Side-chain replacements in a nanobody directed at a NUDIX hydrolase

The target was a NUDIX family hydrolase from Bacillota, or possibly one domain of it. Its site combined a glutamate-rich helical stretch with neighbouring strands and loops.

Target sequence: MEEMDSKNFEEKTMKRNELFHGNIIDFVVDDVSLPNGKMATRELVFHHGAVAIMAVDDQERMVFVWQFRKPLEKMTLEIPAGKIDPGEEQTPERTAKRELEEETDFQADHWEEVVGMYSTPGFSNEFLTIYWAEQLHKAKHPLAADDDEFLSVVALTLAEAKNEIAKGTICDAKTIYAVTYWELRMLKGR

Starting nanobody sequence: QVQLQESGGGLVQAGGSLRLSCAASERIGRRYKMGWFRQAPGREREFLAQIYWSDGDTYYAESVKDRTTISRDNAKNTVYLEMNNLNADDTGIYFCAAKERGRGSDYSTLEYWGQGTQVTVSS

Here is the predicted structure of the unmutated complex.
């Protein structure tokens, strides 16, 4: 395969129009110069990154959480996930361990990085790191919580998770990937 | 809604130590991080240290990490800051802050600040 020279494809930012600076995202419109010399605009969303966890118990069930997604105006079933705070960009596994405990009250003794991916590179630089976690157990020193604090947490078998994809309850990219990866892992014997 | 009260400020001799506490008026939820900031006259507010309420994990500003410790007492809803080997550049108003982190990938957050406590370092 021939090596591509990226300079033949690069777009140079001529002006960055900053339209919104929020707590979570920055939204800009760049005026860019294309490789052929023509001008164009690019609508861009900058994000600090995120982690997600495929947590599997000793009964071959994966942990999911129910979550309301405001852009979709509906509940979805998803693997646990959380954004990376400023200052933690170099330690995404620490964030993943924290998010698993905070969302599910589980800790895990074995962790593997599965994949990193850009979620929607056509307009955003959000980078998602997905972990596999097993040997689950309840947190030893849980903070006080109401009895219903974790009502959003369910554990599903692979067959149940695939059914939730078919029903559209699982409908986000990272969770569909996770279920597909899980099935592949089981077929290959790990 | 959450009120934060700093205490422990005052006059400290150069080379001495600073020990501040910050009590929250209500139980701190597991999704909070607590932090300390300071502001010298004529300067912007500066991050010093933070602690995650859920797991006790800590982070420090590089400029102070070798002489600073943040800790918590869950039962008292209180976060502490200890800083050693003080000098005149450490003079300022020290603020406690609490920031609720979003659930899952939810990006909504709430932020609370204390009134601040003056620390003055003298020779």
């Amino acid at each position: 395969m021939e090596e591509m020279d990226s300079k033949n494809f690069e777009e140079k930012t001529m002006k960055r129009n900053e339209l919104f600076h929020g707590n979570i995202i920055d939204f800009v419109v760049d005026d860019v110069s294309l490789p052929n010399g023509k001008m164009a605009t690019r609508e861009l969303v900058f994000h600090h990154g995120a982690v997600a966890i495929m947590a599997v118990d000793d009964q071959e069930r994966m942990v999911f959480v129910w979550q309301f997604r405001k852009p979709l105006e509906k509940m979805t079933l998803e693997i646990p996930a959380g954004k990376i705070d400023p200052g933690e960009e170099q330690t995404p596994e620490r964030t993943a361990k924290r998010e698993l405990e905070e969302e599910t009250d589980f800790q895990a003794d074995h962790w593997e990085e599965v994949v990193g991916m850009y979620s929607t590179p056509g307009f955003s630089n959000e980078f998602l790191t997905i972990y596999w976690a097993e040997q689950l157990h309840k947190a030893k020193h849980p903070l006080a919580a109401d009895d219903d604090e974790f009502l959003s947490v369910v554990a599903l078998t692979l067959a149940e998770a695939k059914n939730e994809i078919a029903k559209g309850t699982i409908c986000d990219a990272k969770t569909i990937y996770a279920v597909t990866y899980w099935e592949l892992r089981m077929l290959k014997g790990r | 809604q959450v009120q934060l009260q700093e205490s422990g400020g005052g006059l400290v001799q150069a080379g001495g130590s600073l020990r501040l506490s910050c009590a929250a008026s209500e139980r701190i939820g597991r999704r909070y991080k607590m932090g300390w900031f300071r502001q010298a006259p004529g300067r912007e507010r500066e991050f010093l240290a933070q602690i995650y309420w859920s797991d006790g994990d800590t982070y420090y500003a590089e400029s102070v990490k070798d002489r600073t410790t943040i800790s918590r007492d869950n039962a008292k809803n209180t976060v502490y800051l200890e800083m050693n080997n003080l000098n005149a550049d450490d003079t300022g108003i020290y603020f406690c802050a609490a920031k609720e982190r979003g659930r899952g990938s939810d990006y909504s957050t709430l932020e609370y600040w204390g009134q601040g406590t003056q620390v003055t370092v003298s020779s």

Residues were numbered sequentially along each chain, without an antibody numbering scheme. All structures and binding outcomes were computed, and none was tested experimentally.

In the starting model, the nanobody's CDR2 lay against target Glu88, Arg94, Arg98 and Glu102. CDR1 reached target Asp85 and Glu149, while CDR3 met target Ile24, Arg69 and the helical glutamates. Each mutant was compared with the reference, the best design up to that point, beginning with this one.

The first mutant changed serine 54 to phenylalanine and aspartate 55 to threonine in CDR2, and arginine 101 to lysine in CDR3, and was predicted to be a better binder. Phe54 exchanged a hydrogen bond to target Glu102 for broad packing against target Glu101, Glu102, His141, Leu143 and Ala144. Thr55 gave up a salt bridge to target Arg98 but packed against it and target Glu101. Lys101 kept the salt bridges to target Glu99 and Glu102, lost the one to Asp85, and no longer sat close to the positive Arg98. Added burial and reduced repulsion may both have helped. All three replacements entered the reference.

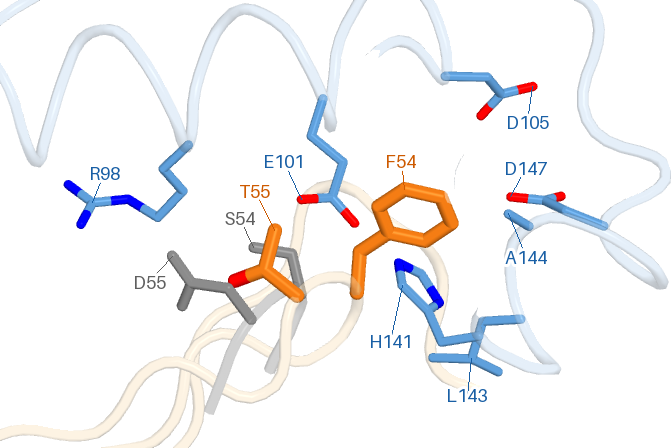
Serine 54 to phenylalanine and aspartate 55 to threonine near target Arg98, Glu101, His141 and Leu143, with old side chains gray, new ones orange and target residues blue. Here and below, any dashes link polar atoms that lie close in one sampled model; the description keeps to bonds found in a majority of the models.

For arginine 27 to tyrosine, lysine 33 to valine, threonine 55 to alanine and tyrosine 107 to phenylalanine, predicted affinity was severely compromised. The mutant could not be placed reliably on the target. In the reference, CDR1 Arg27 had only grazed the target's acidic loop at Asp146 to Asp148, Thr55 had packed on the helix, and CDR3 Tyr107 had rested on target Ile24. Valine could not reproduce the salt bridge from Lys33 to target Asp85, a plausible but unisolated cause.

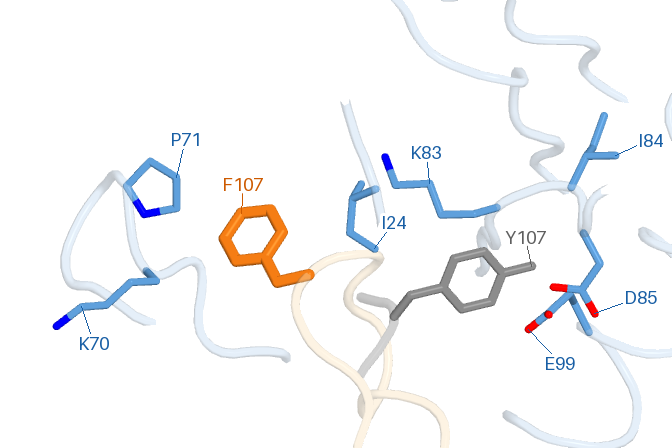
Tyrosine 107 to phenylalanine near target Ile24 and Lys83, with the mutant laid onto the reference pose.

Serine 105 to phenylalanine, in CDR3, was flagged as probably binding more loosely than the reference. The serine had hydrogen-bonded to the backbone of target Ala81, whereas the ring packed against target Ala50 and Ala81. The new packing apparently did not repay the lost bond or the cost of fitting a bulky group there.

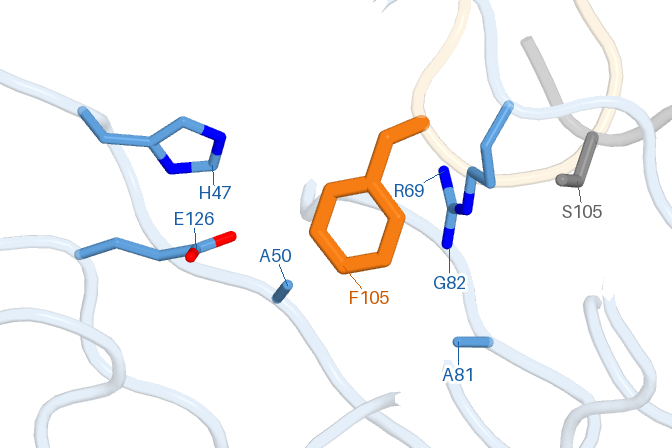
Serine 105 to phenylalanine near target Ala50 and Ala81, with the earlier binder laid onto the new pose.

Changing aspartate 57 to asparagine, serine 105 to aspartate and tyrosine 107 to arginine made the nanobody hold the target less tightly in the prediction. Asn57 in CDR2 still packed on target Arg98 but lacked the aspartate's salt bridges to Arg94 and Arg98. The new aspartate traded the backbone bond to target Ala81 for a salt bridge to Arg69 and packing on Lys83, while Arg107 scarcely reached target Ile24. Losing the charge opposite the target's arginines may have outweighed these gains.

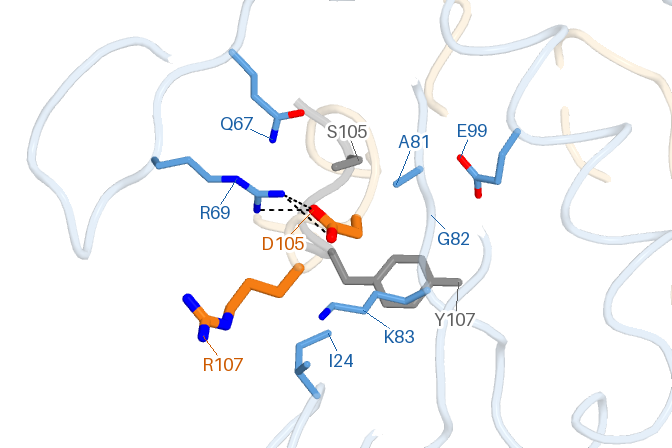
Serine 105 to aspartate and tyrosine 107 to arginine near target Ile24, Arg69 and Lys83.

Phenylalanine 54 to serine, lysine 101 to arginine and serine 105 to glycine together amounted to a probably neutral change. Ser54 recovered its hydrogen bond to target Glu102 at the expense of the ring's wider packing. Arg101 retained the glutamate salt bridges but again approached target Arg98, and Gly105 lost the bond to target Ala81. Binder Arg27 and Arg30 gained bonds to the target backbone, possibly in compensation. Phe54 and Lys101 were thus not indispensable in this setting, although the reference kept both.

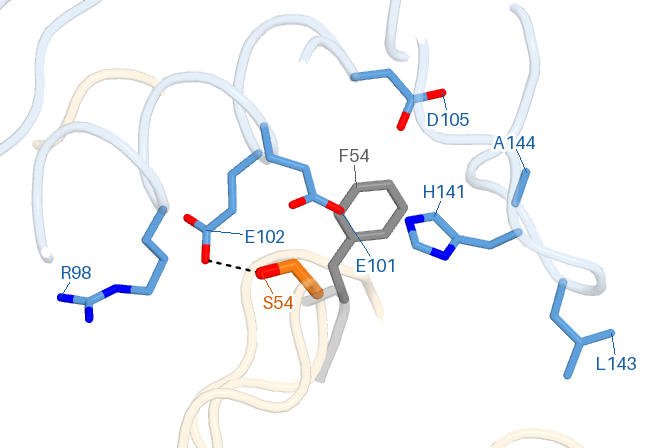
Phenylalanine 54 to serine near target Glu102, His141 and Leu143.

With glutamine 50 to arginine in CDR2, predicted affinity improved. The glutamine had made no lasting contact. The longer, positive arginine formed a salt bridge with target Glu88 and a hydrogen bond to the backbone of Pro86. Binder Asp57 also ceased to lie close to Glu88, and binder Tyr52 and Tyr59 gained packing on the same target loop. This lone replacement suggested that the acidic loop favored another positive partner, and it was carried forward.

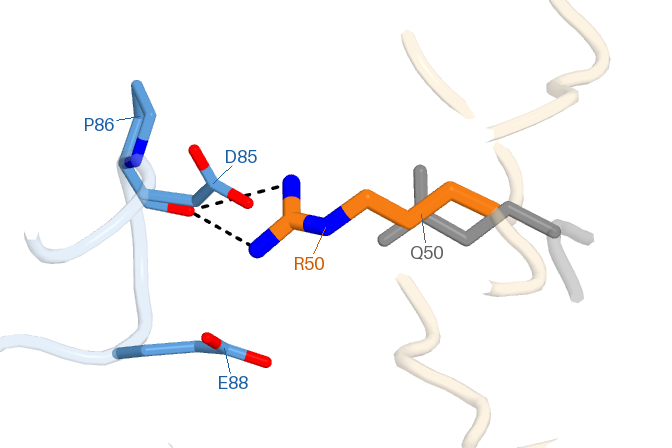
Glutamine 50 to arginine near target Asp85, Pro86 and Glu88.

A CDR3 mutant combining glutamate 100 to lysine, arginine 103 to leucine, serine 105 to glycine and tyrosine 107 to alanine was flagged as probably tighter than the reference. Lys100 formed a salt bridge to target Glu149, where the glutamate had made no steady contact. Leu103 abandoned the arginine's bonds to target Glu149 and Phe150, packed on target Val65, Gln67 and Glu103, and bonded to Gln67 through its backbone. Lysine therefore seemed to take over the charge pairing while leucine covered a strand surface. Gly105 only brushed the target, replacing a serine that by then had no steady contact, and Ala107 still packed on target Ile24. The four were adopted together, with their separate contributions unresolved.

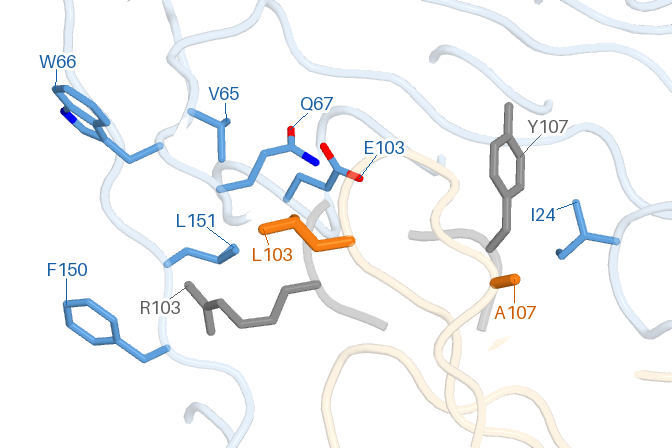
Arginine 103 to leucine and tyrosine 107 to alanine near target Ile24, Val65, Gln67 and Glu103.

Changing lysine 101 to leucine, glycine 104 to leucine and glycine 105 to alanine was predicted to make the nanobody stick much less tightly. Leu101 lost the salt bridges to target Glu99 and Glu102 and found no lasting substitute. Leu104 kept its backbone bonds and added packing on target Val65, Gln67, Glu78 and Pro80, while Ala105 packed on target Gly82 and Lys83. The extra nonpolar contact evidently did not suffice, perhaps because the glutamates had lost their partner or the loop needed its flexible glycines.

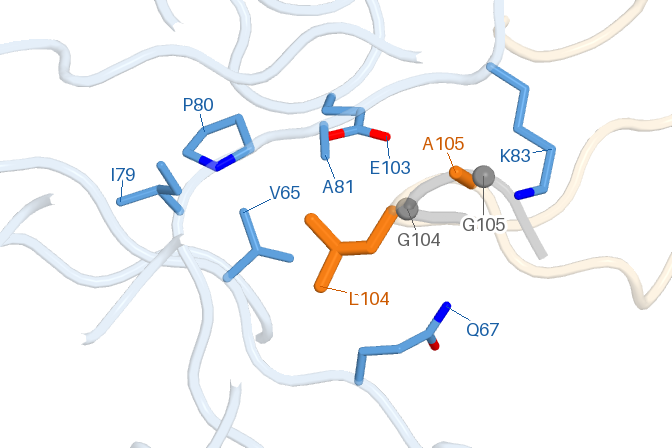
Glycine 104 to leucine and glycine 105 to alanine near target Val65, Gln67, Pro80 and Lys83.

Arginine 50 to glutamine, phenylalanine 54 to serine, lysine 101 to arginine and aspartate 106 to serine gave what was probably a much worse binder. Gln50 offered target Glu88 only a hydrogen bond, and Ser106 lost the salt bridge to target Arg69. Ser54 again gave up packing on target His141 and Leu143, while Arg101 made the same contacts as the lysine. Because the replacements at 54 and 101 had been tolerated in an earlier combination, the lost salt bridges at 50 and 106 were the likelier causes.

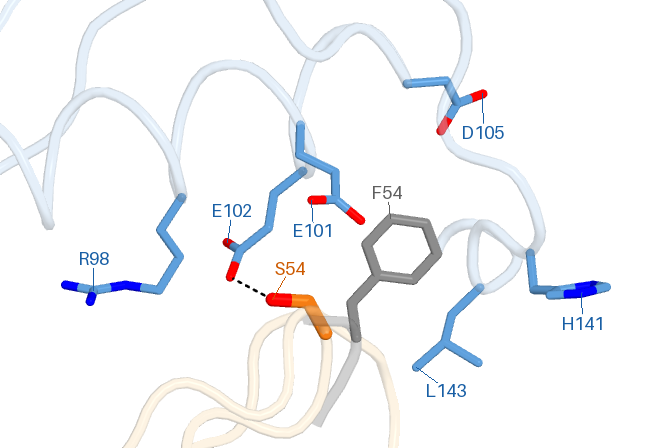
Phenylalanine 54 to serine near target Glu101, Glu102, His141 and Leu143.

For arginine 30 to phenylalanine, arginine 31 to asparagine and leucine 103 to tyrosine, predicted affinity fell steeply. No dependable binding pose emerged. In the reference, these CDR1 arginines had formed salt bridges with target Asp105 and Glu149, respectively, and Arg30 had also bonded to the backbone of target Glu102. Removing both charges probably suited this acidic surface poorly, although tyrosine may also have been too large for the leucine's place beside target Val65.

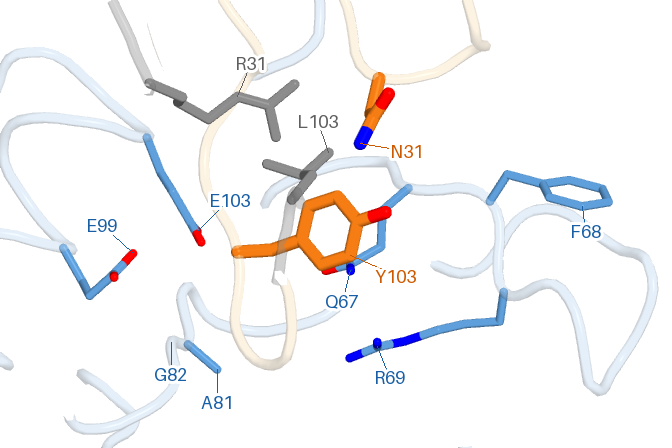
Leucine 103 to tyrosine and arginine 31 to asparagine, shown with target Gln67, Arg69 and Glu103.

The combination of arginine 27 to valine, arginine 30 to phenylalanine, leucine 103 to phenylalanine and glycine 105 to proline was flagged as probably far looser than the reference. Its position on the target was also uncertain, so new contacts could not be assigned. Arg27 had packed on target Ala144, and Gly105 had made only glancing contact. Like the preceding mutant, this one removed the charge of Arg30 and put a ring in place of Leu103, leaving those possible causes entangled.

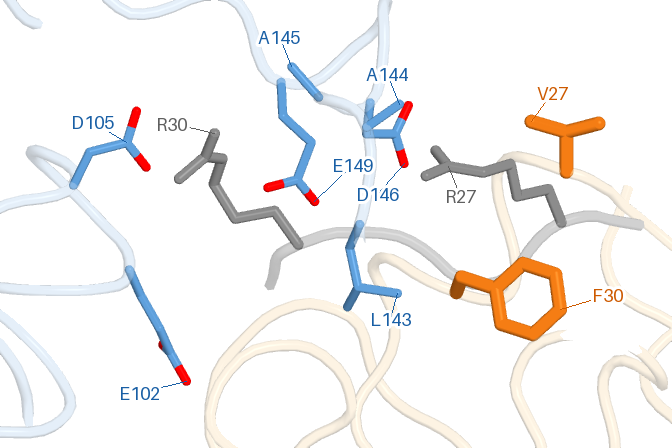
Arginine 30 to phenylalanine and arginine 27 to valine near target Glu102, Asp105 and Ala144, with the mutant laid onto the reference pose.

Tyrosine 52 to arginine, alone, made the nanobody adhere far less tightly in the prediction, and no credible pose was found. This CDR2 tyrosine had hydrogen-bonded to target Asp85, Glu88 and Arg98 and packed on Asp85 and Arg98. A neutral ring with a hydroxyl could serve both acidic and basic neighbours. Arginine probably lost that fit and brought a positive charge too near target Arg98.

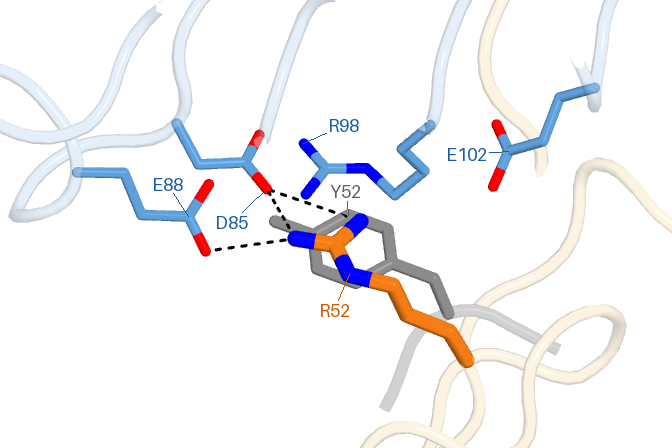
Tyrosine 52 to arginine near target Asp85, Glu88 and Arg98.

Glycine 105 to proline produced a probably worse binder. The glycine had lightly touched target Ala81 to Lys83 and Glu103, whereas proline grazed target Gln67 to Arg69, and binder Leu103 lost its packing on target Val65. Proline restricts the backbone and may have displaced this part of CDR3.

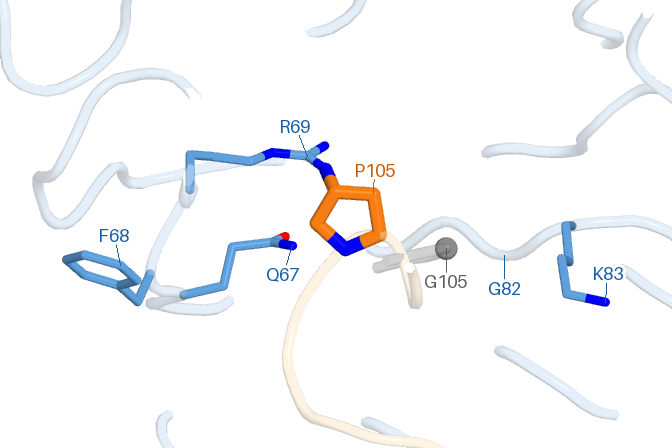
Glycine 105 to proline near target Gln67, Phe68 and Arg69.

With glycine 29 to alanine, tyrosine 52 to isoleucine, glycine 104 to arginine and alanine 107 to leucine, predicted affinity was heavily compromised. The model yielded no trustworthy pose. Gly29 had lacked a steady contact, Gly104 had made backbone bonds to target Arg69 and Glu103, and Ala107 had packed on target Ile24. Isoleucine could not supply the side-chain hydrogen bonds of Tyr52, which fitted that position's earlier sensitivity, though crowding in CDR3 could also have contributed.

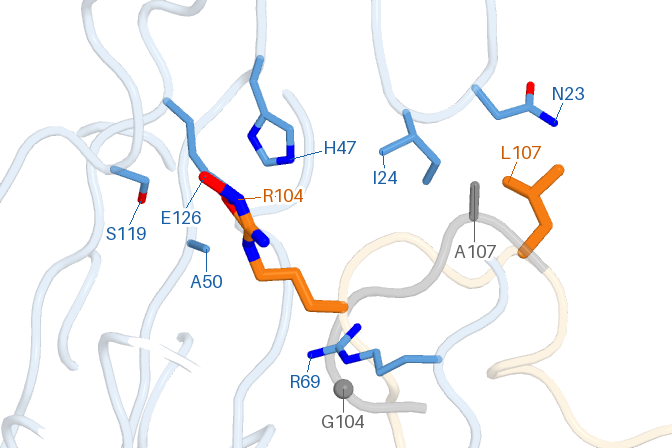
Glycine 104 to arginine and alanine 107 to leucine, shown with target Asn23, Ile24 and Arg69.

Threonine 109 to leucine, in CDR3, was flagged as probably indistinguishable from the reference. The threonine had made no lasting contact, and leucine packed on target Asn23. This added contact with a polar loop residue apparently contributed little, and the replacement was not kept.

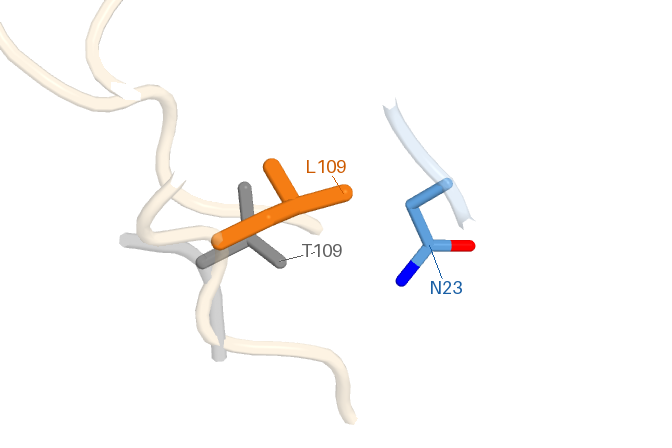
Threonine 109 to leucine beside target Asn23.

Changing phenylalanine 54 to isoleucine, threonine 55 to methionine, aspartate 57 to tyrosine and glycine 104 to alanine was predicted to loosen the nanobody's hold greatly. Ile54 kept packing on target His141 and Leu143 but lost the helical glutamates, while Met55 extended its packing to target Glu102. Tyr57 hydrogen-bonded to target Glu101 but forfeited the salt bridges to Arg94 and Arg98. Ala104 touched target Gln67 but lost the backbone bond to Arg69, and binder Leu103 lost its contact with target Val65. The missing charge at 57 and a disturbed CDR3 were both plausible causes.

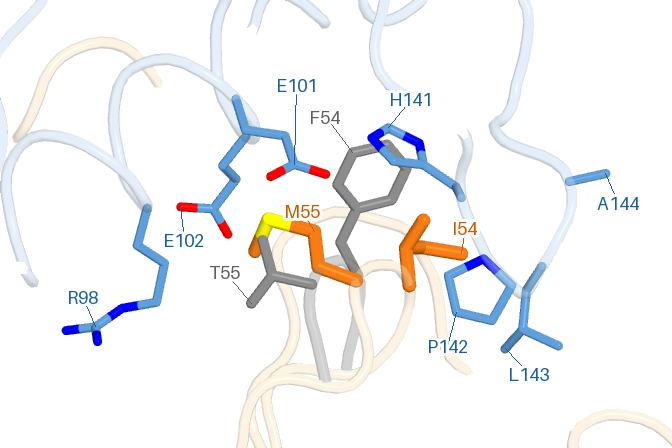
Phenylalanine 54 to isoleucine and threonine 55 to methionine near target Arg98, Glu101, His141 and Leu143.

The best design overall was the seventh mutant, which carried Arg50, Phe54, Thr55, Lys100, Lys101, Leu103, Gly105 and Ala107. It was predicted to bind far better than the starting nanobody, and its interface was modelled with confidence.

Final nanobody sequence: QVQLQESGGGLVQAGGSLRLSCAASERIGRRYKMGWFRQAPGREREFLARIYWFTGDTYYAESVKDRTTISRDNAKNTVYLEMNNLNADDTGIYFCAAKKKGLGGDASTLEYWGQGTQVTVSS

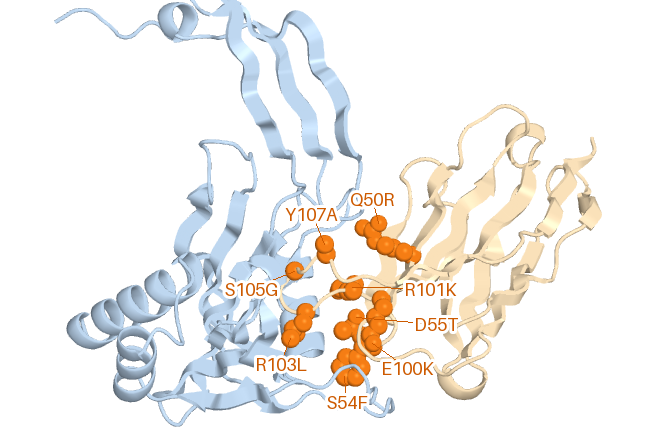
The whole final complex, with the target pale blue, the binder pale orange and side chains differing from the start as orange spheres.

The predictions favored a binder that matched the target's charges locally. Single replacements gave the clearest evidence: arginine at binder position 50 opposite target Glu88, tyrosine at 52 between the acidic loop and target Arg98, and neither phenylalanine nor proline at 105, where glycine or serine was accommodated. Combined replacements suggested positive side chains at binder positions 30, 31, 33, 100 and 101, facing target Asp105, Glu149, Asp85 and the Glu99 and Glu102 pair. They also supported aspartates at 57 and 106, facing target Arg94, Arg98 and Arg69.

The favored design placed Phe54 against target His141 and Leu143, Thr55 against the helix and Leu103 against target Val65, although none of these was tested alone. It kept glycine at 104 and needed only alanine at 107 to reach target Ile24. The predictions argued against trading salt bridges for nonpolar contact, putting a positive charge at 52, and enlarging or stiffening the CDR3 glycines.